Biochemist: The target is ATP synthase subunit delta from an Acidobacteriota bacterium: MSLGLVANRYAKALLQIALKEKSVTEMNQALHRFTEMQKSHSDLSNLIQLSIIHPKKKAQVVDLILEKSAFSVTFRHFVQVVTEAGRLPLLSQIQKRFNHLVDEREGCLEAKVSSAHPLTEDQKESLIALLSKRTGKKVRLACDMDPRLVGGLKVQVNSTIIDASIVGLLNQMKLKLLAQS

The starting minibinder is: MSDDTGLFIKRRLLDSLADEFPLDDPEARRIYDEGMELFNRPDPTPGTKRRIDRAIERLERRYEERLAREAA

Modelled complex:
């Protein structure tokens, strides 16, 4: 069985309750926050991956952690359902599927931007406008810093589509940023 | 609301399985129908909730076994 199908089912279930409660943004942020906690705390990561712990006991321990970290009751219940089913190790895949479902619903693309220097707000707005016009979709930027990019800009669009016109435009923006250094 | 939230999520999981898995298999149909009936009971007991979990697990397992046979 594809683990992607399992993760998709849980992501759809979370989206349905998030839509009912008008909490889609909150649930998206909760998934991200918990996934980051897992990456930064080895004790939590080990707890999640251990298969010999009884699922109900694991769910109780995880819920105490989420309560102390001030996660919403809805997110805590979702994690309980996932944990009792023995599926907590899939949570990062569930998060990725949830993000994809939300993006599809809103007609939104994520563009990952890496740069050697922080982008100004004007530069971010220009890039969003350019990408939105070329893709026909609303674009959200995920910016990070990579000092190894000597005066350059790297942009990745979250999609299986590579558009040559987008590549050309990104190269022109790369040249402009290099001239500003 | 907390108990209702968990049951709402589990109902969506069972519905999603039924969308993915053709219920032309009589045993799969029986598992689905029994599981859906449990959601309609007032004041579900812990035993009812465990039966719901088992129904979801049984249908998932049956679907996985069918996919494995078809891939072979």
């Amino acid at each position: 069985m594809s683990l992607g199908l399992v993760a998709n089912r849980y992501a759809k279930a979370l989206l349905q309750i998030a839509l009912k409660e008008k909490s889609v943004t909150e649930m998206n942020q909760a998934l991200h926050r918990f996934t980051e906690m897992q990456k930064s705390h080895s004790d939590l990561s080990n707890l999640i991956q251990l298969s010999i712990i009884h699922p109900k006991k694991k769910a109780q321990v995880v819920d105490l952690i989420l309560e102390k970290s001030a996660f919403s009751v809805t997110f805590r219940h979702f994690v309980q359902v996932v944990t009792e089913a023995g599926r907590l190790p899939l949570l990062s895949q569930i998060q990725k599927r949830f993000n994809h479902l939300v993006d599809e619903r809103e007609g939104c693309l994520e563009a990952k931007v890496s740069s050697a220097h922080p982008l100004t707000e004007d530069q971010k707005e220009s890039l969003i406008a350019l990408l939105s016009k070329r893709t026909g979709k609303k674009v959200r930027l995920a910016c990070d810093m990579d000092p190894r990019l000597v005066g350059g800009l790297k942009v990745q669009v979250n999609s299986t589509i590579i558009d040559a016109s987008i590549v050309g435009l990104l190269n022109q923006m790369k040249l402009k940023l290099l001239a500003q250094s | 609301m907390s108990d209702d939230t968990g049951l709402f999520i589990k109902r969506r999981l069972l519905d999603s399985l039924a969308d993915e898995f053709p219920l032309d298999d009589p045993e799969a149909r029986r598992i689905y129908d029994e599981g859906m009936e449990l959601f309609n009971r007032p004041d579900p007991t812990p035993g009812t909730k465990r039966r719901i979990d088992r129904a979801i697990e049984r249908l998932e397992r049956r679907y996985e076994e069918r996919l494995a046979r078809e891939a072979a």

All structures and binding effects discussed here are computed predictions, not measurements.

How does the mutant E20D/E60P fare?

Structural biologist: Binder E20, in helix 1, forms a salt bridge with target R9, while binder E60, in helix 3, pairs with target R9 and R87. The mutant ranks lower than the start and has no reliable bound arrangement. Aspartate's shorter reach and proline's disruption of the helix could both contribute.

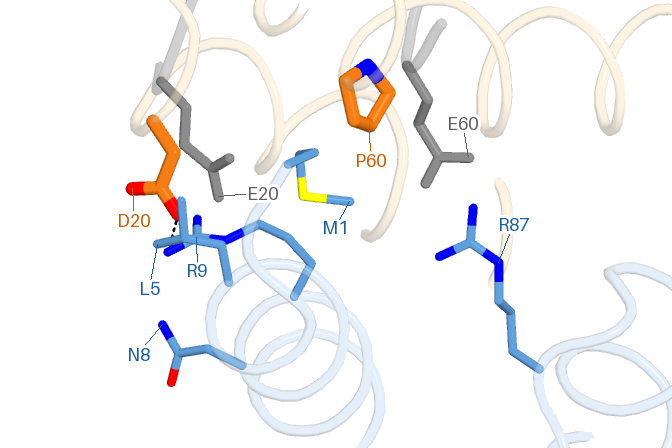
E20D/E60P near target R9 and R87, with old side chains gray, new ones orange and target residues blue. Only one of the repeated predictions is pictured each time, with dashes for its possible hydrogen bonds; the text follows the consensus of the predictions, so the two can differ.

Biochemist: What about K10F/E60Q?

Structural biologist: Binder K10, in helix 1, rests against target V81, and E60 bridges the two arginines. This pair underperforms in silico, and its placement is uncertain. Glutamine keeps glutamate's size without its charge, so lost salt bridges are a plausible cause, though the phenylalanine may matter too.

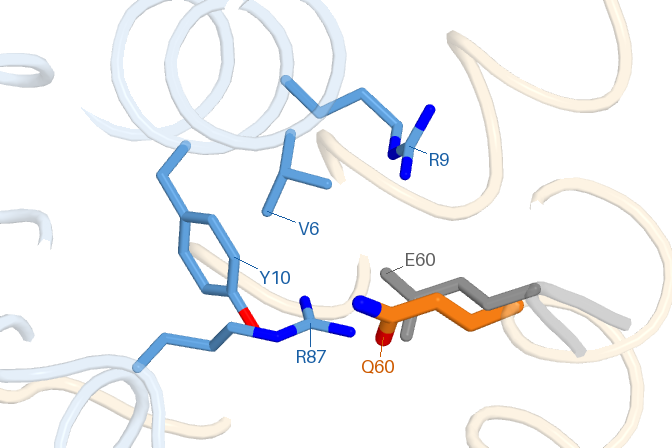
E60Q, overlaid on the earlier pose, near target R9 and R87.

Biochemist: And I9T/E20W?

Structural biologist: Binder I9, in helix 1, touches target F78 and V81, while E20 pairs with target R9. The swaps are predicted to impair binding. No dependable complex emerges, perhaps because threonine brings polarity to a hydrophobic patch and tryptophan removes a complementary charge.

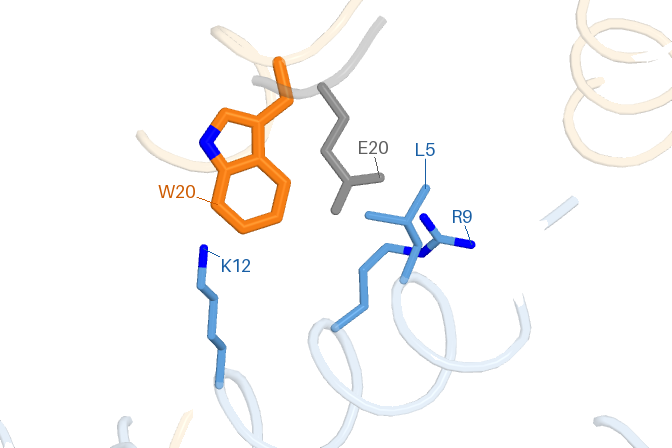
E20W, overlaid on the earlier pose, near target L5, R9 and K12.

Biochemist: What does E60D/Y63D do?

Structural biologist: Both sit in binder helix 3, where E60 holds its salt bridges and Y63 grazes target L5 and R9. The mutant is predicted to bind worse, with no clear docking position. Extra negative charge apparently cannot make up for shorter reach, a lost ring, or both.

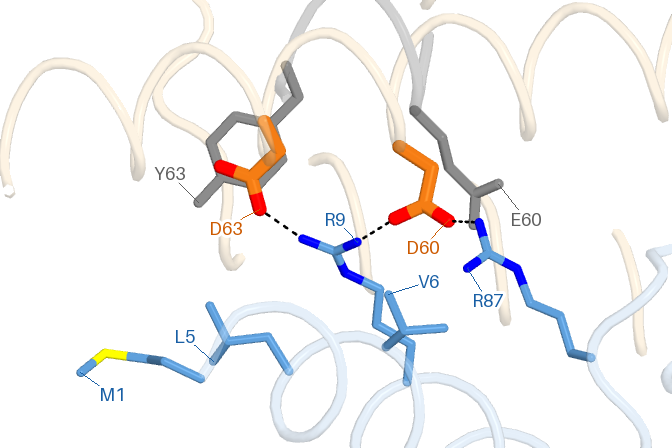
E60D/Y63D near target L5, R9 and R87.

Biochemist: How about M1R/E64L?

Structural biologist: The binder's M1 sits in a loop without lasting target contact, and its E64, in helix 3, brushes target M1 and R87. The pair ranks lower, so the start remains the running best. The new contacts are uncertain, but added positive charge and a lost acid may suit this arginine-bearing surface poorly.

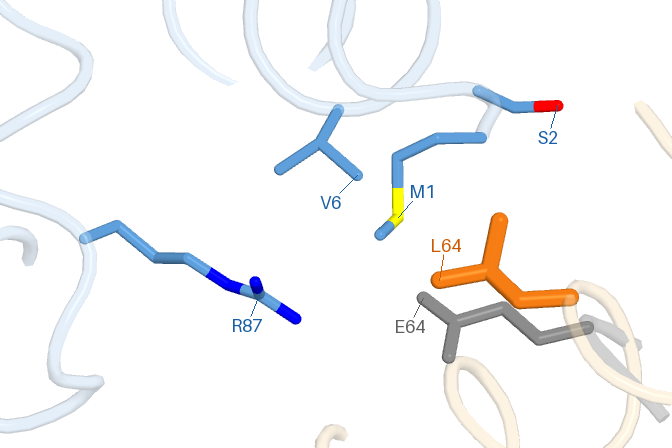
E64L near target M1 and R87.

Biochemist: What happens with T5S?

Structural biologist: Binder T5, early in helix 1, lies against target I17, T74 and H77. The mutant ranks far higher and becomes the running best. Serine trades that packing for a hydrogen bond to H77, and binder E20 loses its packing against target R9 while keeping the salt bridge. Dropping the methyl group may let the hydroxyl approach the histidine more favorably.

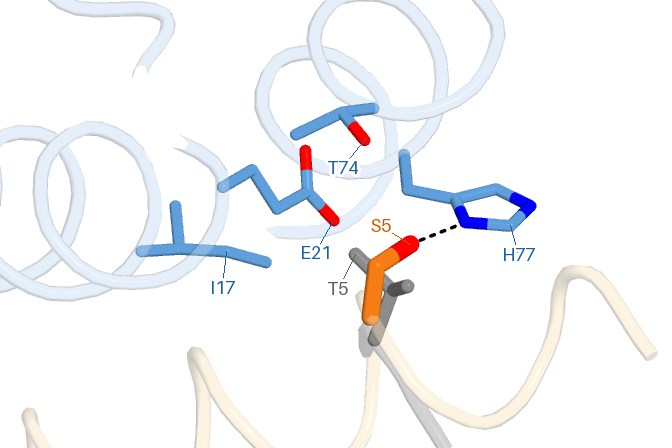
T5S near target I17, T74 and H77.

Biochemist: With S5 in place, what about L17F/D53S?

Structural biologist: Binder L17, in helix 1, touches target R9, and binder D53, in helix 3, lies near the like-charged target E84. The mutant underperforms badly in silico. F17 still touches R9, and S53 only skims E84. Binder E60 gains a hydrogen bond to target Y10, but binder R50 now approaches target K56. That repulsion or the bulkier ring may hurt, though the contacts don't clearly explain so large a drop.

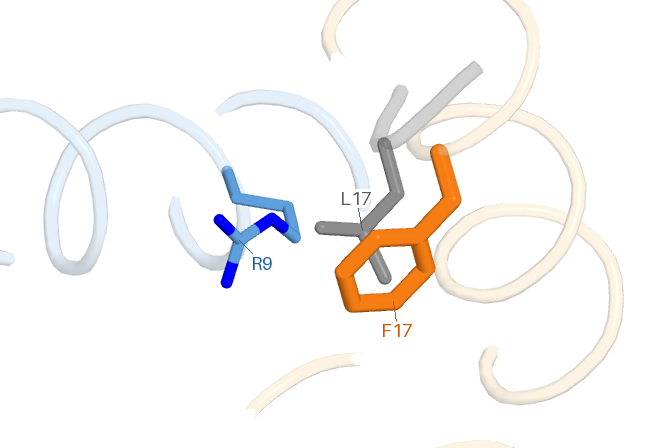
L17F beside target R9.

Biochemist: And G6I/S16L?

Structural biologist: In binder helix 1, G6 hardly reaches target H77 and V81, and S16 touches target R9. These swaps are predicted to improve binding, and both carry forward. I6 settles against H77 and V81, while L16 covers target R9, K12 and A13. The larger side chains probably bury more nonpolar surface, including the carbon stems of arginine and lysine, but neither can be credited alone.

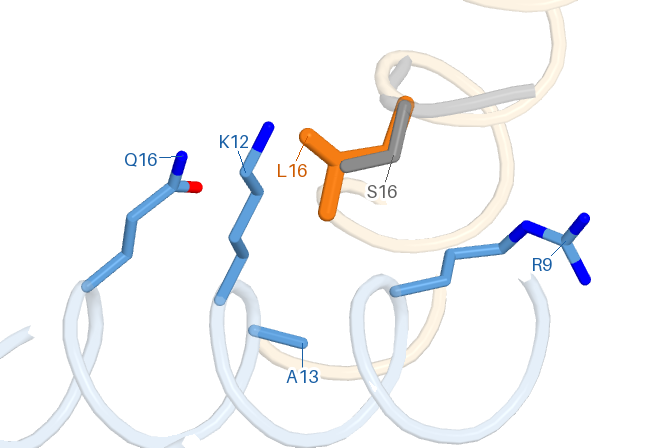
S16L near target R9, K12 and A13.

Biochemist: How does E20I/E64Y compare?

Structural biologist: In the running best, binder E20 and E64 form salt bridges with target R9 and R87, respectively. The mutant is predicted to bind far worse and cannot be placed reliably. Neither replacement is charged, so losing both bridges is the likely cost.

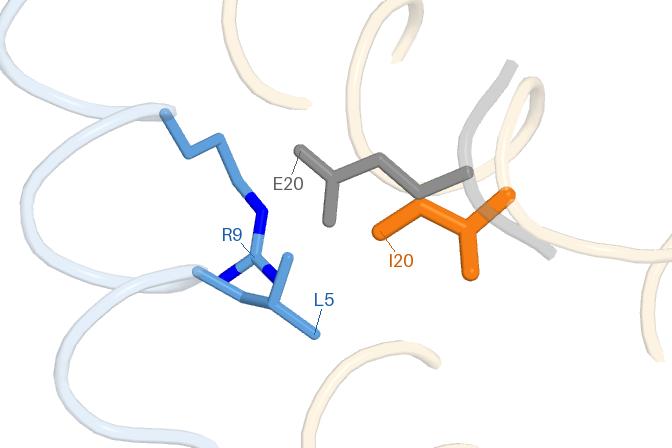
E20I, overlaid on the earlier pose, near target L5 and R9.

Biochemist: What about L16E/E20L?

Structural biologist: Binder L16 covers target R9, K12 and A13, while E20, a turn along, pairs with R9. Exchanging them is predicted to be very harmful. E16 takes over the salt bridge, touches R9 and K12 and hydrogen-bonds to target Q16, while L20 leans on R9. Position 16 loses its A13 contact, however, suggesting that the placement of nonpolar and charged groups matters more than simply having a bridge.

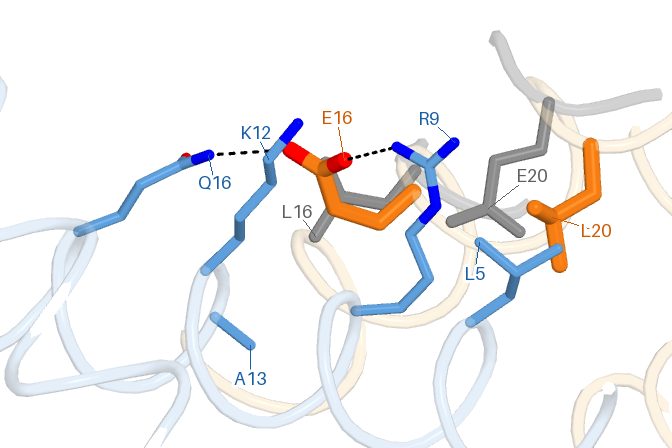
L16E/E20L near target R9, K12, A13 and Q16.

Biochemist: And L67R?

Structural biologist: Binder L67, late in helix 3, makes glancing contact with target L5. The swap ranks lower. Arginine actually touches L5 more fully, so the contacts don't explain the result. A charge may simply be unwelcome beside that leucine.

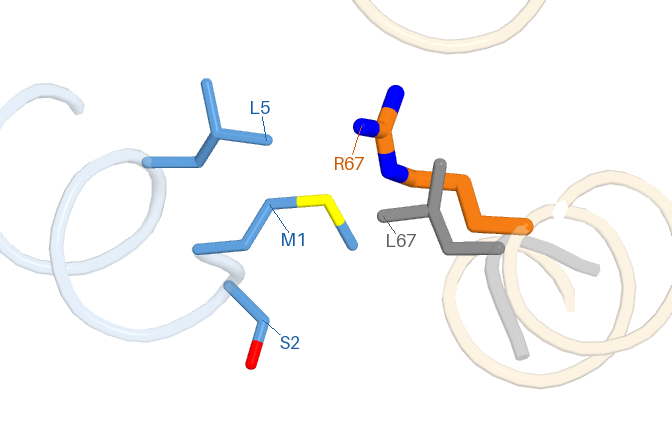
L67R near target M1, S2 and L5.

Biochemist: What does I6A/L13K do?

Structural biologist: Binder I6 meets target H77 and V81, and binder L13, midway along helix 1, nestles against target R9, Y10 and A13. The mutant ranks far lower, without a trustworthy bound structure. Alanine probably gives up packing, while lysine would put a positive charge into a largely nonpolar site beside R9.

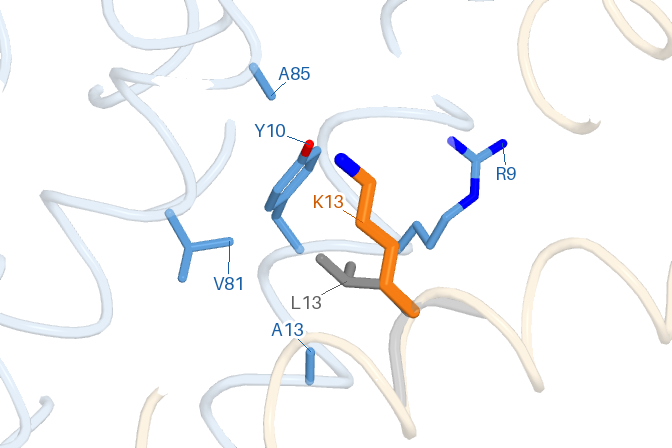
L13K, overlaid on the earlier pose, near target R9, Y10 and A13.

Biochemist: How about R12K/E20D?

Structural biologist: Binder R12, in helix 1, lies along target A13 and Q16, and E20 pairs with target R9. Together the swaps are predicted to impair binding. The lysine keeps both neighbors, and D20 keeps the bridge and also presses against R9. No lost contact accounts for this, though the shorter side chains may give poorer geometry.

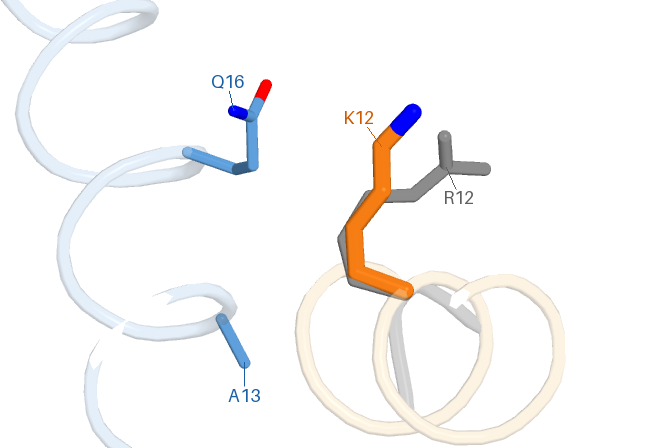
R12K near target A13 and Q16.

Biochemist: What about I9L/P22G?

Structural biologist: Binder I9 now touches target I17, F78 and V81, while P22 sits in a binder loop with no persistent target contact. The mutant outperforms the running best in silico and replaces it. L9 keeps those partners and adds target A13, and G22 still makes no stable contact. Leucine's branching may fit the patch better, although a more flexible loop could also contribute.

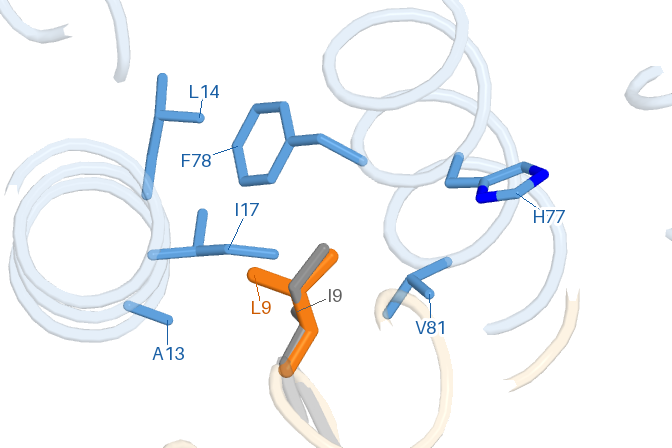
I9L near target A13, I17, F78 and V81.

Biochemist: And L16Y/E20Y?

Structural biologist: Binder L16 spans target R9, K12 and A13, and E20 offsets the charge of R9. This mutant is predicted to bind much worse. Its position on the target is unresolved, but the rings may crowd the site, and tyrosine cannot replace the salt bridge.

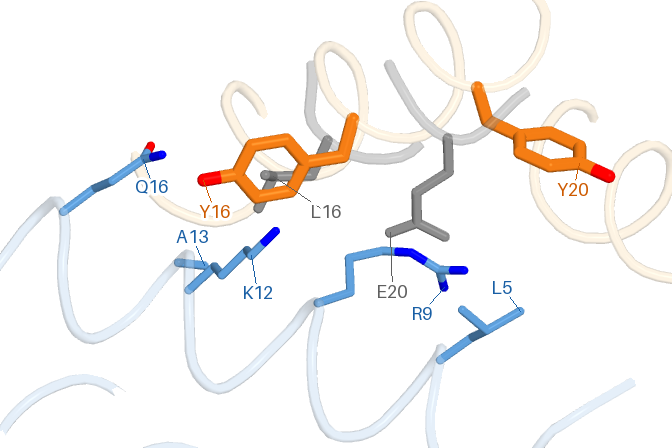
L16Y/E20Y, overlaid on the earlier pose, near target R9, K12 and A13.

Biochemist: What happens with L9T?

Structural biologist: Binder L9 sits among target A13, I17, F78 and V81. The swap is predicted to be very harmful, and no convincing complex results. Threonine is probably too small and polar for this patch, consistent with the earlier I9T/E20W result.

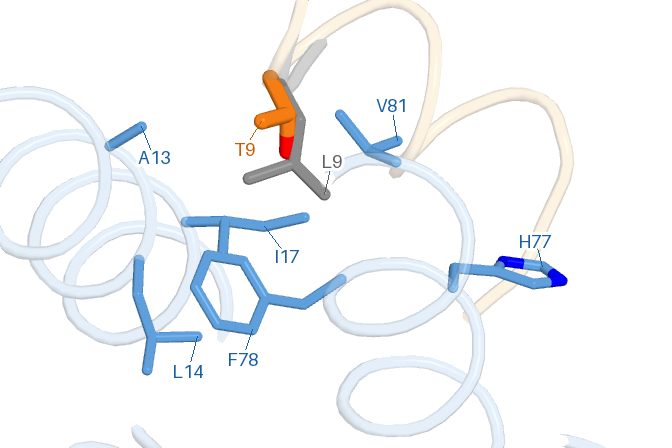
L9T, overlaid on the earlier pose, near target A13, I17, F78 and V81.

Biochemist: Which design is best overall?

Structural biologist: The one carrying T5S/G6I/I9L/S16L/P22G, which ranks far higher than the start and has a confidently predicted interface: MSDDSILFLKRRLLDLLADEFGLDDPEARRIYDEGMELFNRPDPTPGTKRRIDRAIERLERRYEERLAREAA

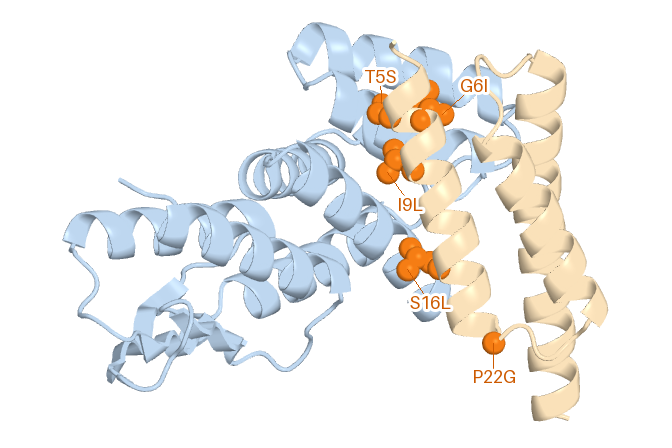
The final complex, with the target pale blue, the binder pale orange and side chains that differ from the start as orange spheres.

Biochemist: So what does this target want from a binder?

Structural biologist: The predictions favor an aliphatic face on binder helix 1. That means I6 against target H77 and V81, L9 in the patch around target I17 and F78, and L13, L16 and L17 along the stretch from target R9 to A13. They also favor serine over threonine at binder position 5, hydrogen-bonded to target H77, and glutamates at binder positions 20, 60 and 64 to pair with target R9 and R87.

Single swaps argue against threonine at binder position 9 and arginine at 67. Paired swaps suggest, less directly, avoiding shortened or neutralized glutamates, lysine at 13, glutamate at 16, and aromatic rings at 16, 17 or 20.